# Nanobody variants against an ADF-H domain-containing protein

The target was an ADF-H domain-containing protein from Percomorphaceae.

Target sequence: MTSGVKVADEVKDIYNLMKVVKTDADEKERIRLVILKIDGDIQVEKLYRAKDLDGIDDFFKFVMSLLPENECRYYLYDCHFVNQESKKEELVFMTWCPDNAQIKARMTYSSSKSALSKVFVGIKHDMQLNDPAENNRECFAEKLEKGGKKVQSLEGVPLRG

Starting nanobody (VHH), numbered sequentially rather than by an antibody scheme: EVQLVESGGGLVQAGGSLRLFCAASGFTFGYHIMAWLRQAPGKRREWVAYIRPFGSAKYADSVRDRFTISRDNAKNTVSLQMNSLKPEDTAIYFCAAIDVYYPSGRLREESFQHWGQGTQVTVSS

Modelled complex:
């Protein structure tokens, strides 16, 4: 059963901008994180570009700090990491539905996810996040690996050895 | 500096056609919704058409099926092909831009962040 929730036009445009890598693109304008909420439609709540992150020492920890304890959200995260093969810059679709969120919200975000999946064609990573205890570098790295090459650093910070 | 420069306006007989152009500079064109608005003498400025970064376009009811908005992201231009022109299309036509991140819903005249100086279109009967 689908919820019938629609995806706002700006969400579609933002995804397409994030997945297109251009050789002459202005790096400071690069979209690094998008927070999405359901308010009628699925729409943008907040967007962070590279230039907005000046003064943030650990972008991964910053992203994790934006997962509210009692509320559901969706995220598009331009995740930069280094694995055994190379440096990677890959889009991560994150669904955040913590146990402490209202049951109605968790059901609404779960049933509405398919609308985003139809828009986010070709996305590299689709992660379900529910447990704040797993919102750490090591757990996130395991999700990026999917049993493949080991992640060595995440957003410029090495993983424990 | 952000600049939007319209061209292509002029005098045309009813039933005729014009093509307006807008050249943009000073901002990341591909990250913006581009629009044409118009203001007739003594009237409020009104929507004509807008086009999203990847080509999705919307039109006011009064111009649907007669006008076509298009954009060239490589050249940073937007155009408005106006066919079957009527005297009521007489107005100053403005090119405008707004960040693609602007919350969705109905875009309003006051939402636009950047504006051109306008180009006059006069349709004689």
């Amino acid at each position: 059963m689908t919820s019938g929730v629609k995806v706002a036009d700006e969400v579609k445009d933002i995804y397409n901008l994030m997945k297109v890598v251009k050789t002459d693109a202005d790096e400071k304008e690069r979209i690094r994180l998008v927070i999405l909420k359901i308010d009628g439609d699925i729409q943008v709540e907040k967007l962070y570009r590279a230039k907005d992150l000046d003064g943030i020492d650990d972008f991964f920890k910053f992203v994790m700090s934006l997962l509210p304890e009692n509320e559901c959200r969706y995220y598009l995260y331009d995740c930069h990491f280094v694995n055994q093969e190379s440096k990677k810059e890959e889009l991560v679709f994150m669904t955040w539905c913590p146990d402490n969120a209202q049951i109605k919200a968790r059901m609404t975000y779960s049933s509405s996810k398919s609308a985003l999946s139809k828009v986010f064609v070709g996305i590299k990573h689709d992660m379900q996040l529910n447990d704040p205890a797993e919102n750490n570098r090591e757990c996130f790295a395991e999700k990026l690996e999917k049993g493949g090459k080991k992640v060595q650093s995440l957003e410029g910070v090495p993983l424990r050895g | 500096e952000v600049q939007l420069v319209e061209s292509g306006g002029g005098l045309v007989q009813a039933g005729g056609s014009l093509r307006l152009f807008c050249a943009a500079s000073g901002f990341t064109f591909g990250y913006h919704i581009m629009a044409w608005l118009r203001q007739a003498p003594g009237k409020r400025r009104e929507w004509v058409a807008y086009i999203r970064p990847f080509g999705s376009a919307k039109y006011a009811d009064s111009v649907r099926d007669r006008f076509t908005i298009s954009r060239d992201n490589a050249k940073n231009t937007v155009s408005l092909q106006m066919n079957s022109l009527k005297p009521e299309d007489t107005a100053i036509y403005f090119c405008a831009a707004i960040d693609v991140y602007y919350p969705s819903g109905r875009l309003r005249e006051e939402s636009f962040q950047h504006w051109g100086q306008g180009t006059q279109v006069t349709v004689s009967s």

All structures and effects on binding came from computational prediction, not laboratory measurement.

1. Predicted affinity for the P53→D candidate fell sharply. In the parent sequence, this CDR2 proline only grazed target D13, and with aspartate the binder could not be placed reliably. A carboxylate beside D13 may have been repelled, or the loop may have needed proline's rigidity. P53 was retained.

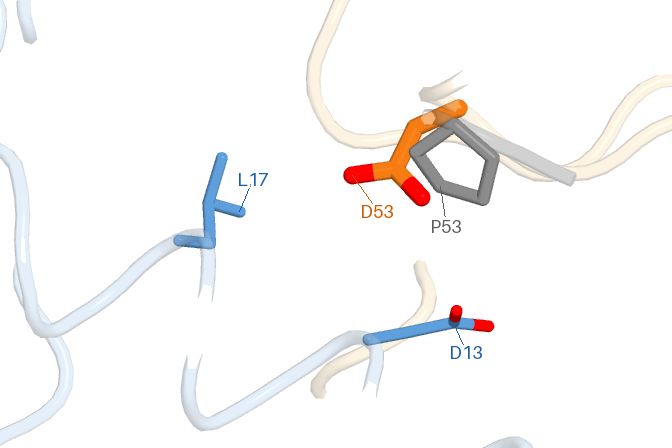
P53→D with target D13 and L17, showing the old side chain in gray, the new one in orange and target residues in blue. Each close-up shows one of several predicted models, with close polar atoms joined by dashes; the text counts only contacts that most of the models share.

2. The binder with D99→R was expected to bind far less avidly than the parent sequence. D99, in CDR3, had formed a salt bridge with R49 on a target strand, whereas the candidate gave no trustworthy complex. Reversing the charge probably turned an attraction into a repulsion between two arginines. D99 stayed.

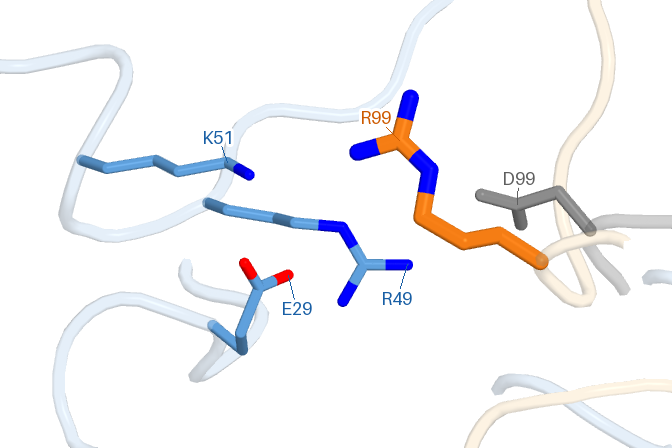
D99→R with target E29, R49 and K51.

3. Versus the parent sequence, Y101→P was predicted to bind about equally well. The CDR3 tyrosine had rested against target I14 and L47, while proline met V44 and L47. Binder V100 shifted from target D13 to I14 and gained a backbone hydrogen bond to R49, and binder R52 added a salt bridge to target D9. These gains may have offset the loss of the aromatic ring. The substitution was not carried forward.

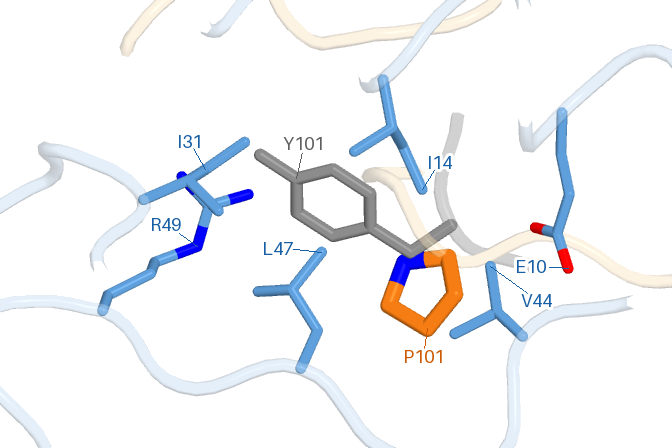
Y101→P with target E10, I14, I31, V44, L47 and R49.

4. Introducing S104→H into CDR3 raised the binder's predicted affinity. Serine had lightly brushed target E10, histidine made no consistent target contact, and binder F54 lost its packing against target D13. The contacts did not explain the improvement. This candidate became the parent sequence.

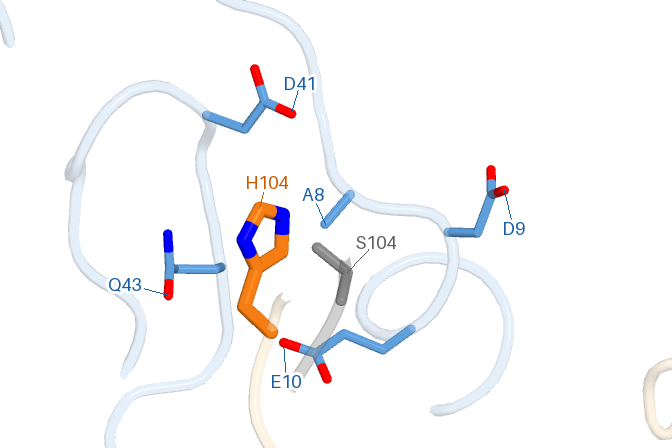
S104→H with target A8, D9, E10, D41 and Q43.

5. The computed effect of R52→S was to reduce binding greatly. The CDR2 arginine had lain against D9 and D13 on a target helix, forming a salt bridge with D13. With serine, no dependable binding arrangement emerged. A short, neutral side chain presumably lacked both the reach and the charge for this acidic patch, and R52 was kept.

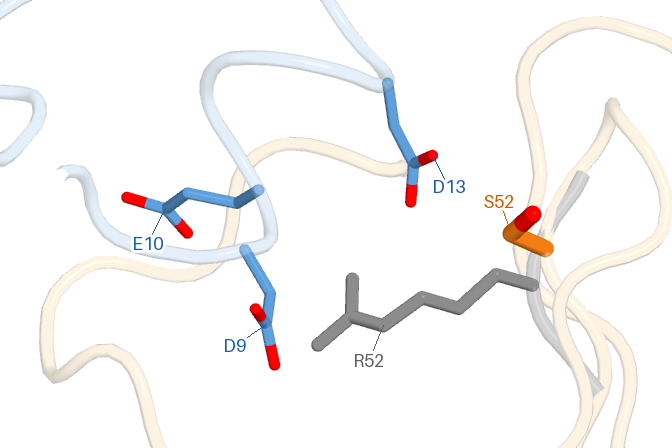
R52→S with target D9, E10 and D13.

6. With G30→I, the modelled binder appeared to hold the target more tightly. Glycine at this CDR1 position had scarcely reached target L17, but isoleucine packed against it. The branched hydrocarbon side chain likely helped by covering a nonpolar part of the helix that glycine left open. I30 joined H104 in the parent sequence.

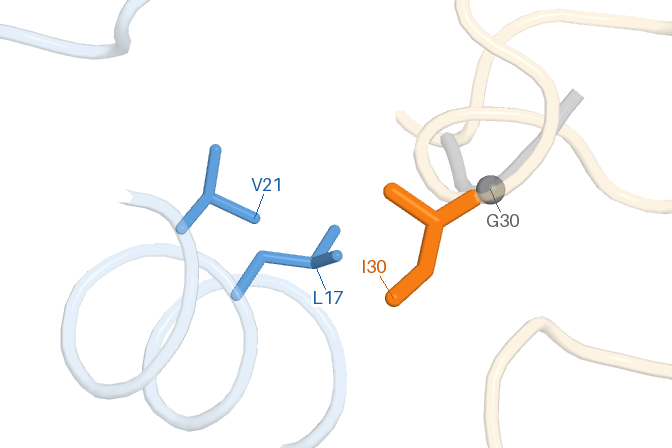
G30→I with target L17 and V21.

7. Predicted affinity for the Y31→W candidate dropped steeply. The CDR1 tyrosine had nestled among target L17, V21, E29, I31 and R49. Tryptophan kept the three hydrophobic partners but lost E29 and R49, and binder Y101 lost contact with target K46. The bulkier ring, lacking tyrosine's hydroxyl, seemed a poorer match for a site that mixed nonpolar and charged residues. Y31 remained.

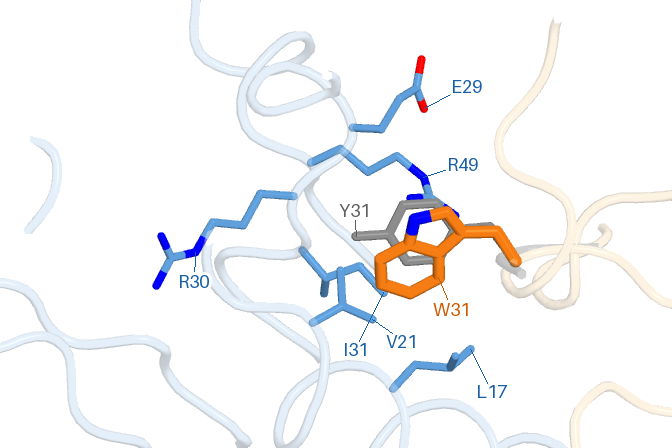
Y31→W with target L17, V21, E29, R30, I31 and R49.

8. The binder with R52→S, now in the presence of I30, was expected to bind much less avidly than the parent sequence. Serine only skimmed target D13, giving up arginine's salt bridge and its packing against D9 and D13. Binder I30 also lost target L17, and binder Y31 lost target R49. A new salt bridge from binder K58 to target D9 was apparently too little compensation, so R52 stayed.

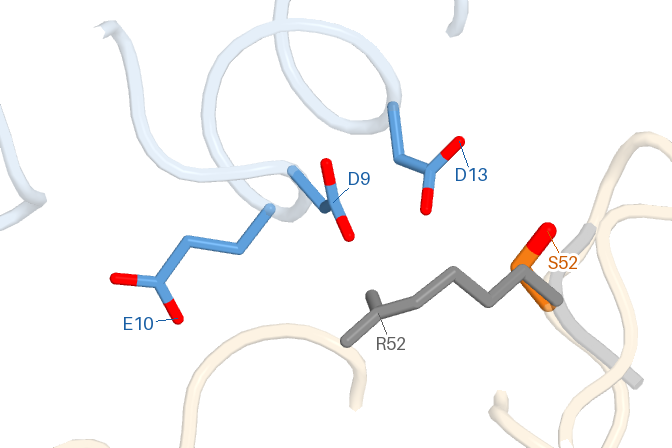
R52→S with target D9, E10 and D13.

9. Versus the parent sequence, which now carried I30 and H104, Y101→P bound about as well in the prediction. Tyrosine had spanned target strand residues V44, K46 and L47, while proline touched only L47. Binder V100 gained packing against target I14 and a backbone hydrogen bond to R49, and binder Y102 gained a backbone hydrogen bond to target E10. As in candidate 3, neighbouring residues seemed to make up for the smaller side chain. Y101 was retained.

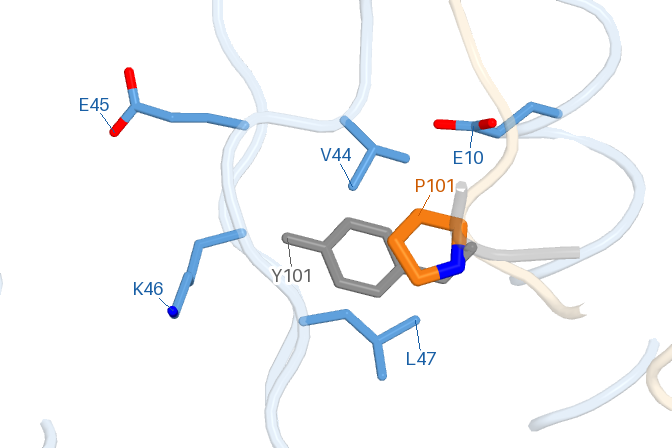
Y101→P with target E10, V44, E45, K46 and L47.

10. Introducing F54→G into CDR2 greatly lowered predicted affinity. Phenylalanine had covered N16, L17 and V20 on the target helix, and the glycine candidate could not be positioned with confidence. Removing the ring probably gave up substantial buried surface, and glycine may also have loosened the loop. F54 was kept.

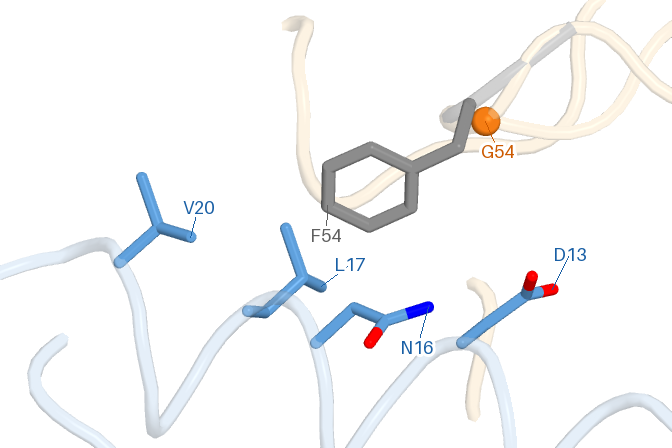
F54→G with target D13, N16, L17 and V20.

11. S56→T did essentially nothing to computed binding. Neither serine nor threonine at this CDR2 position made a lasting contact with the target, so the extra methyl group presumably had little to act on. The parent sequence was unchanged.

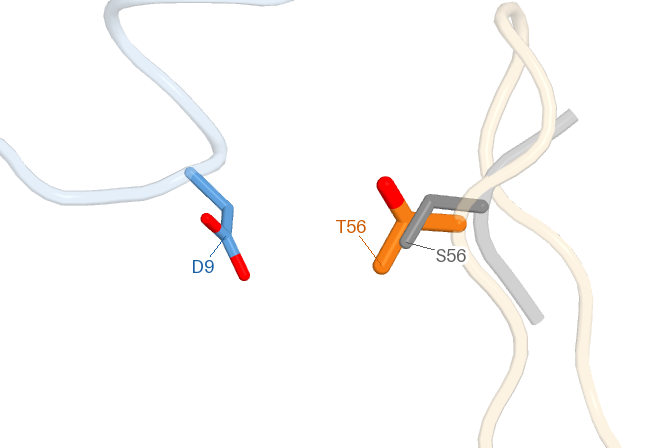
S56→T with target D9.

12. With P103→S, the modelled binder appeared to grip the target far more tightly. The CDR3 proline had made no persistent contact, and serine itself only brushed target E10. The larger changes were nearby: binder H104 gained a hydrogen bond to target E10, and binder V100 exchanged target L17 for D13 and I14. Replacing the constrained proline with a small polar residue may have let the loop settle better against the helix. S103 entered the parent sequence alongside I30 and H104.

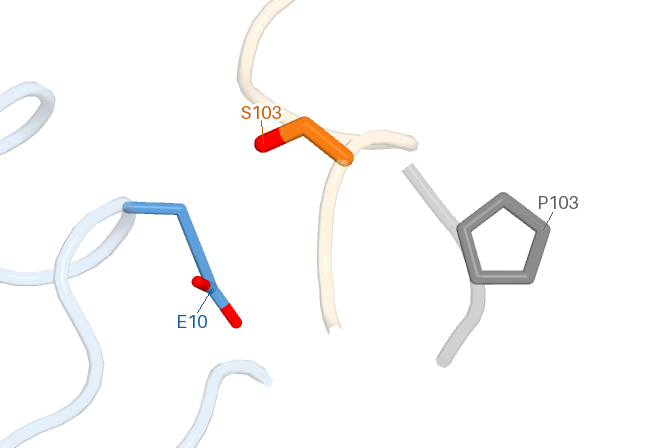
P103→S with target E10, the old binder overlaid on the new pose.

13. Predicted affinity for the H104→S reversion went down markedly. In the parent sequence, histidine now packed against and hydrogen-bonded to both target E10 and Q43. Serine managed only a glancing contact with E10, and binder V100 lost target I14. The imidazole ring appeared to bridge a helix and a strand of the target in a way the shorter serine could not. H104 stayed.

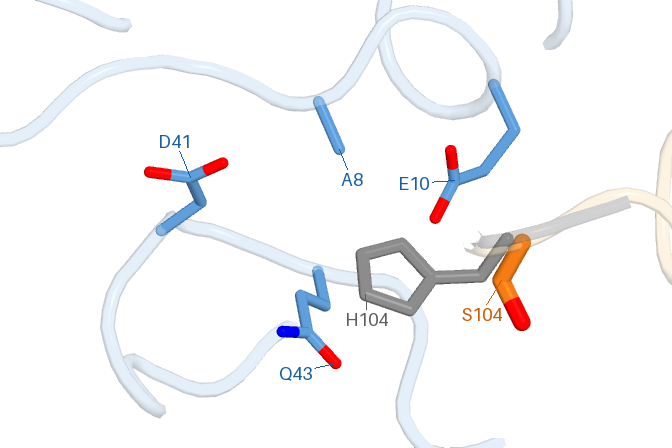
H104→S with target A8, E10, D41 and Q43.

14. The binder with Y31→W, this time alongside S103, was expected to bind less avidly than the parent sequence. Tryptophan preserved packing against target L17, I31 and R49, but lost tyrosine's packing against target E29 and its hydrogen bond to that residue's backbone. E29 contact had also disappeared in candidate 7, suggesting that it contributed to the preference for tyrosine. Y31 was retained.

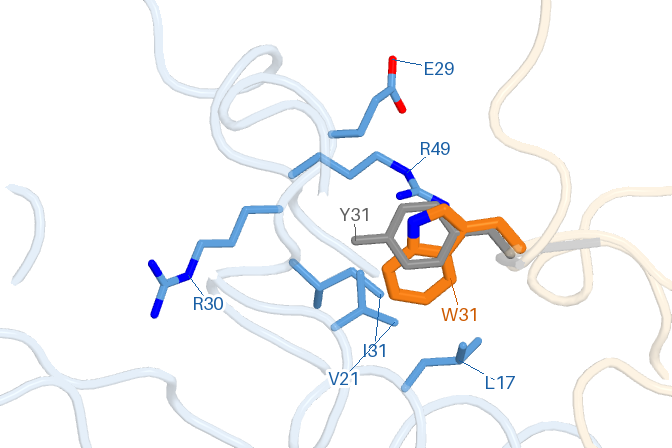
Y31→W with target L17, V21, E29, R30, I31 and R49.

15. Versus the parent sequence, S103→Y was predicted to bind far worse. Serine's faint contact with target E10 gave way to a similarly faint one between tyrosine and target D9. Binder R52 gained a salt bridge to D9, but binder P53 and V100 both lost packing against target D13, as did binder H104 against target E10. The large ring probably displaced its neighbours while adding little itself, so removing proline seemed only part of serine's advantage. S103 remained.

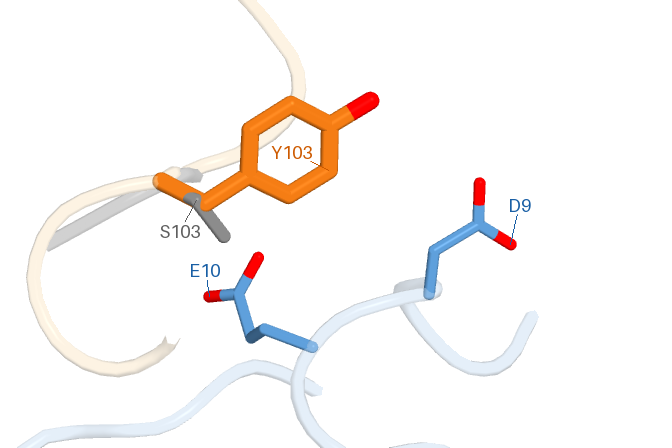
S103→Y with target D9 and E10.

The best design overall was candidate 12, carrying G30→I/P103→S/S104→H. It was predicted to bind far better than the starting nanobody, and its interface was modelled with confidence.

Final sequence: EVQLVESGGGLVQAGGSLRLFCAASGFTFIYHIMAWLRQAPGKRREWVAYIRPFGSAKYADSVRDRFTISRDNAKNTVSLQMNSLKPEDTAIYFCAAIDVYYSHGRLREESFQHWGQGTQVTVSS

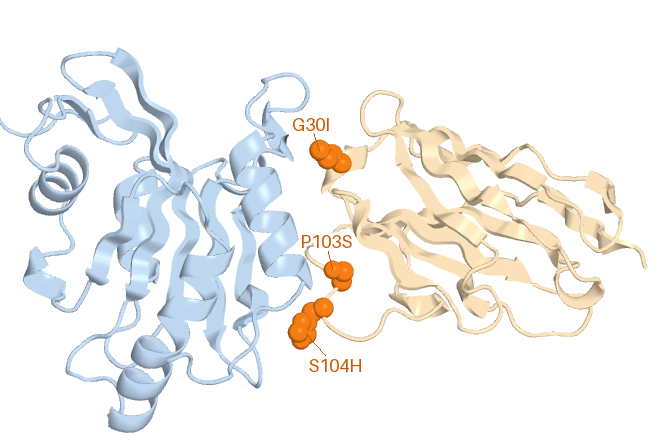
The whole final complex, with the target in pale blue, the binder in pale orange and the side chains that differ from the start as orange spheres.

The predictions favored a binder that combined matched charges with hydrophobic cover of the target helix. The charged anchors were binder R52, long and positive against target D13, and binder D99, negative against target R49. The cover came from an aliphatic binder I30 on target L17 and V21 and an aromatic binder F54 on target N16, L17 and V20, supported by binder P53 and V100 around target D13. Tyrosine was preferred at binder position 31, where it combined packing with a hydrogen bond to the target E29 backbone. Binder T28 also hydrogen-bonded to target D26, though it was never varied.

In CDR3, the predictions favored a small serine at position 103 next to a histidine at 104 that could reach target E10 and Q43. Binder position 101 accepted tyrosine or proline against target L47, and CDR2 position 56 accepted serine or threonine. The binder changes predicted to be worth avoiding were an acid at 53, charge reversal at 99, loss of the large side chains at 52, 54 or 104, tryptophan at 31, and proline or bulky tyrosine at 103.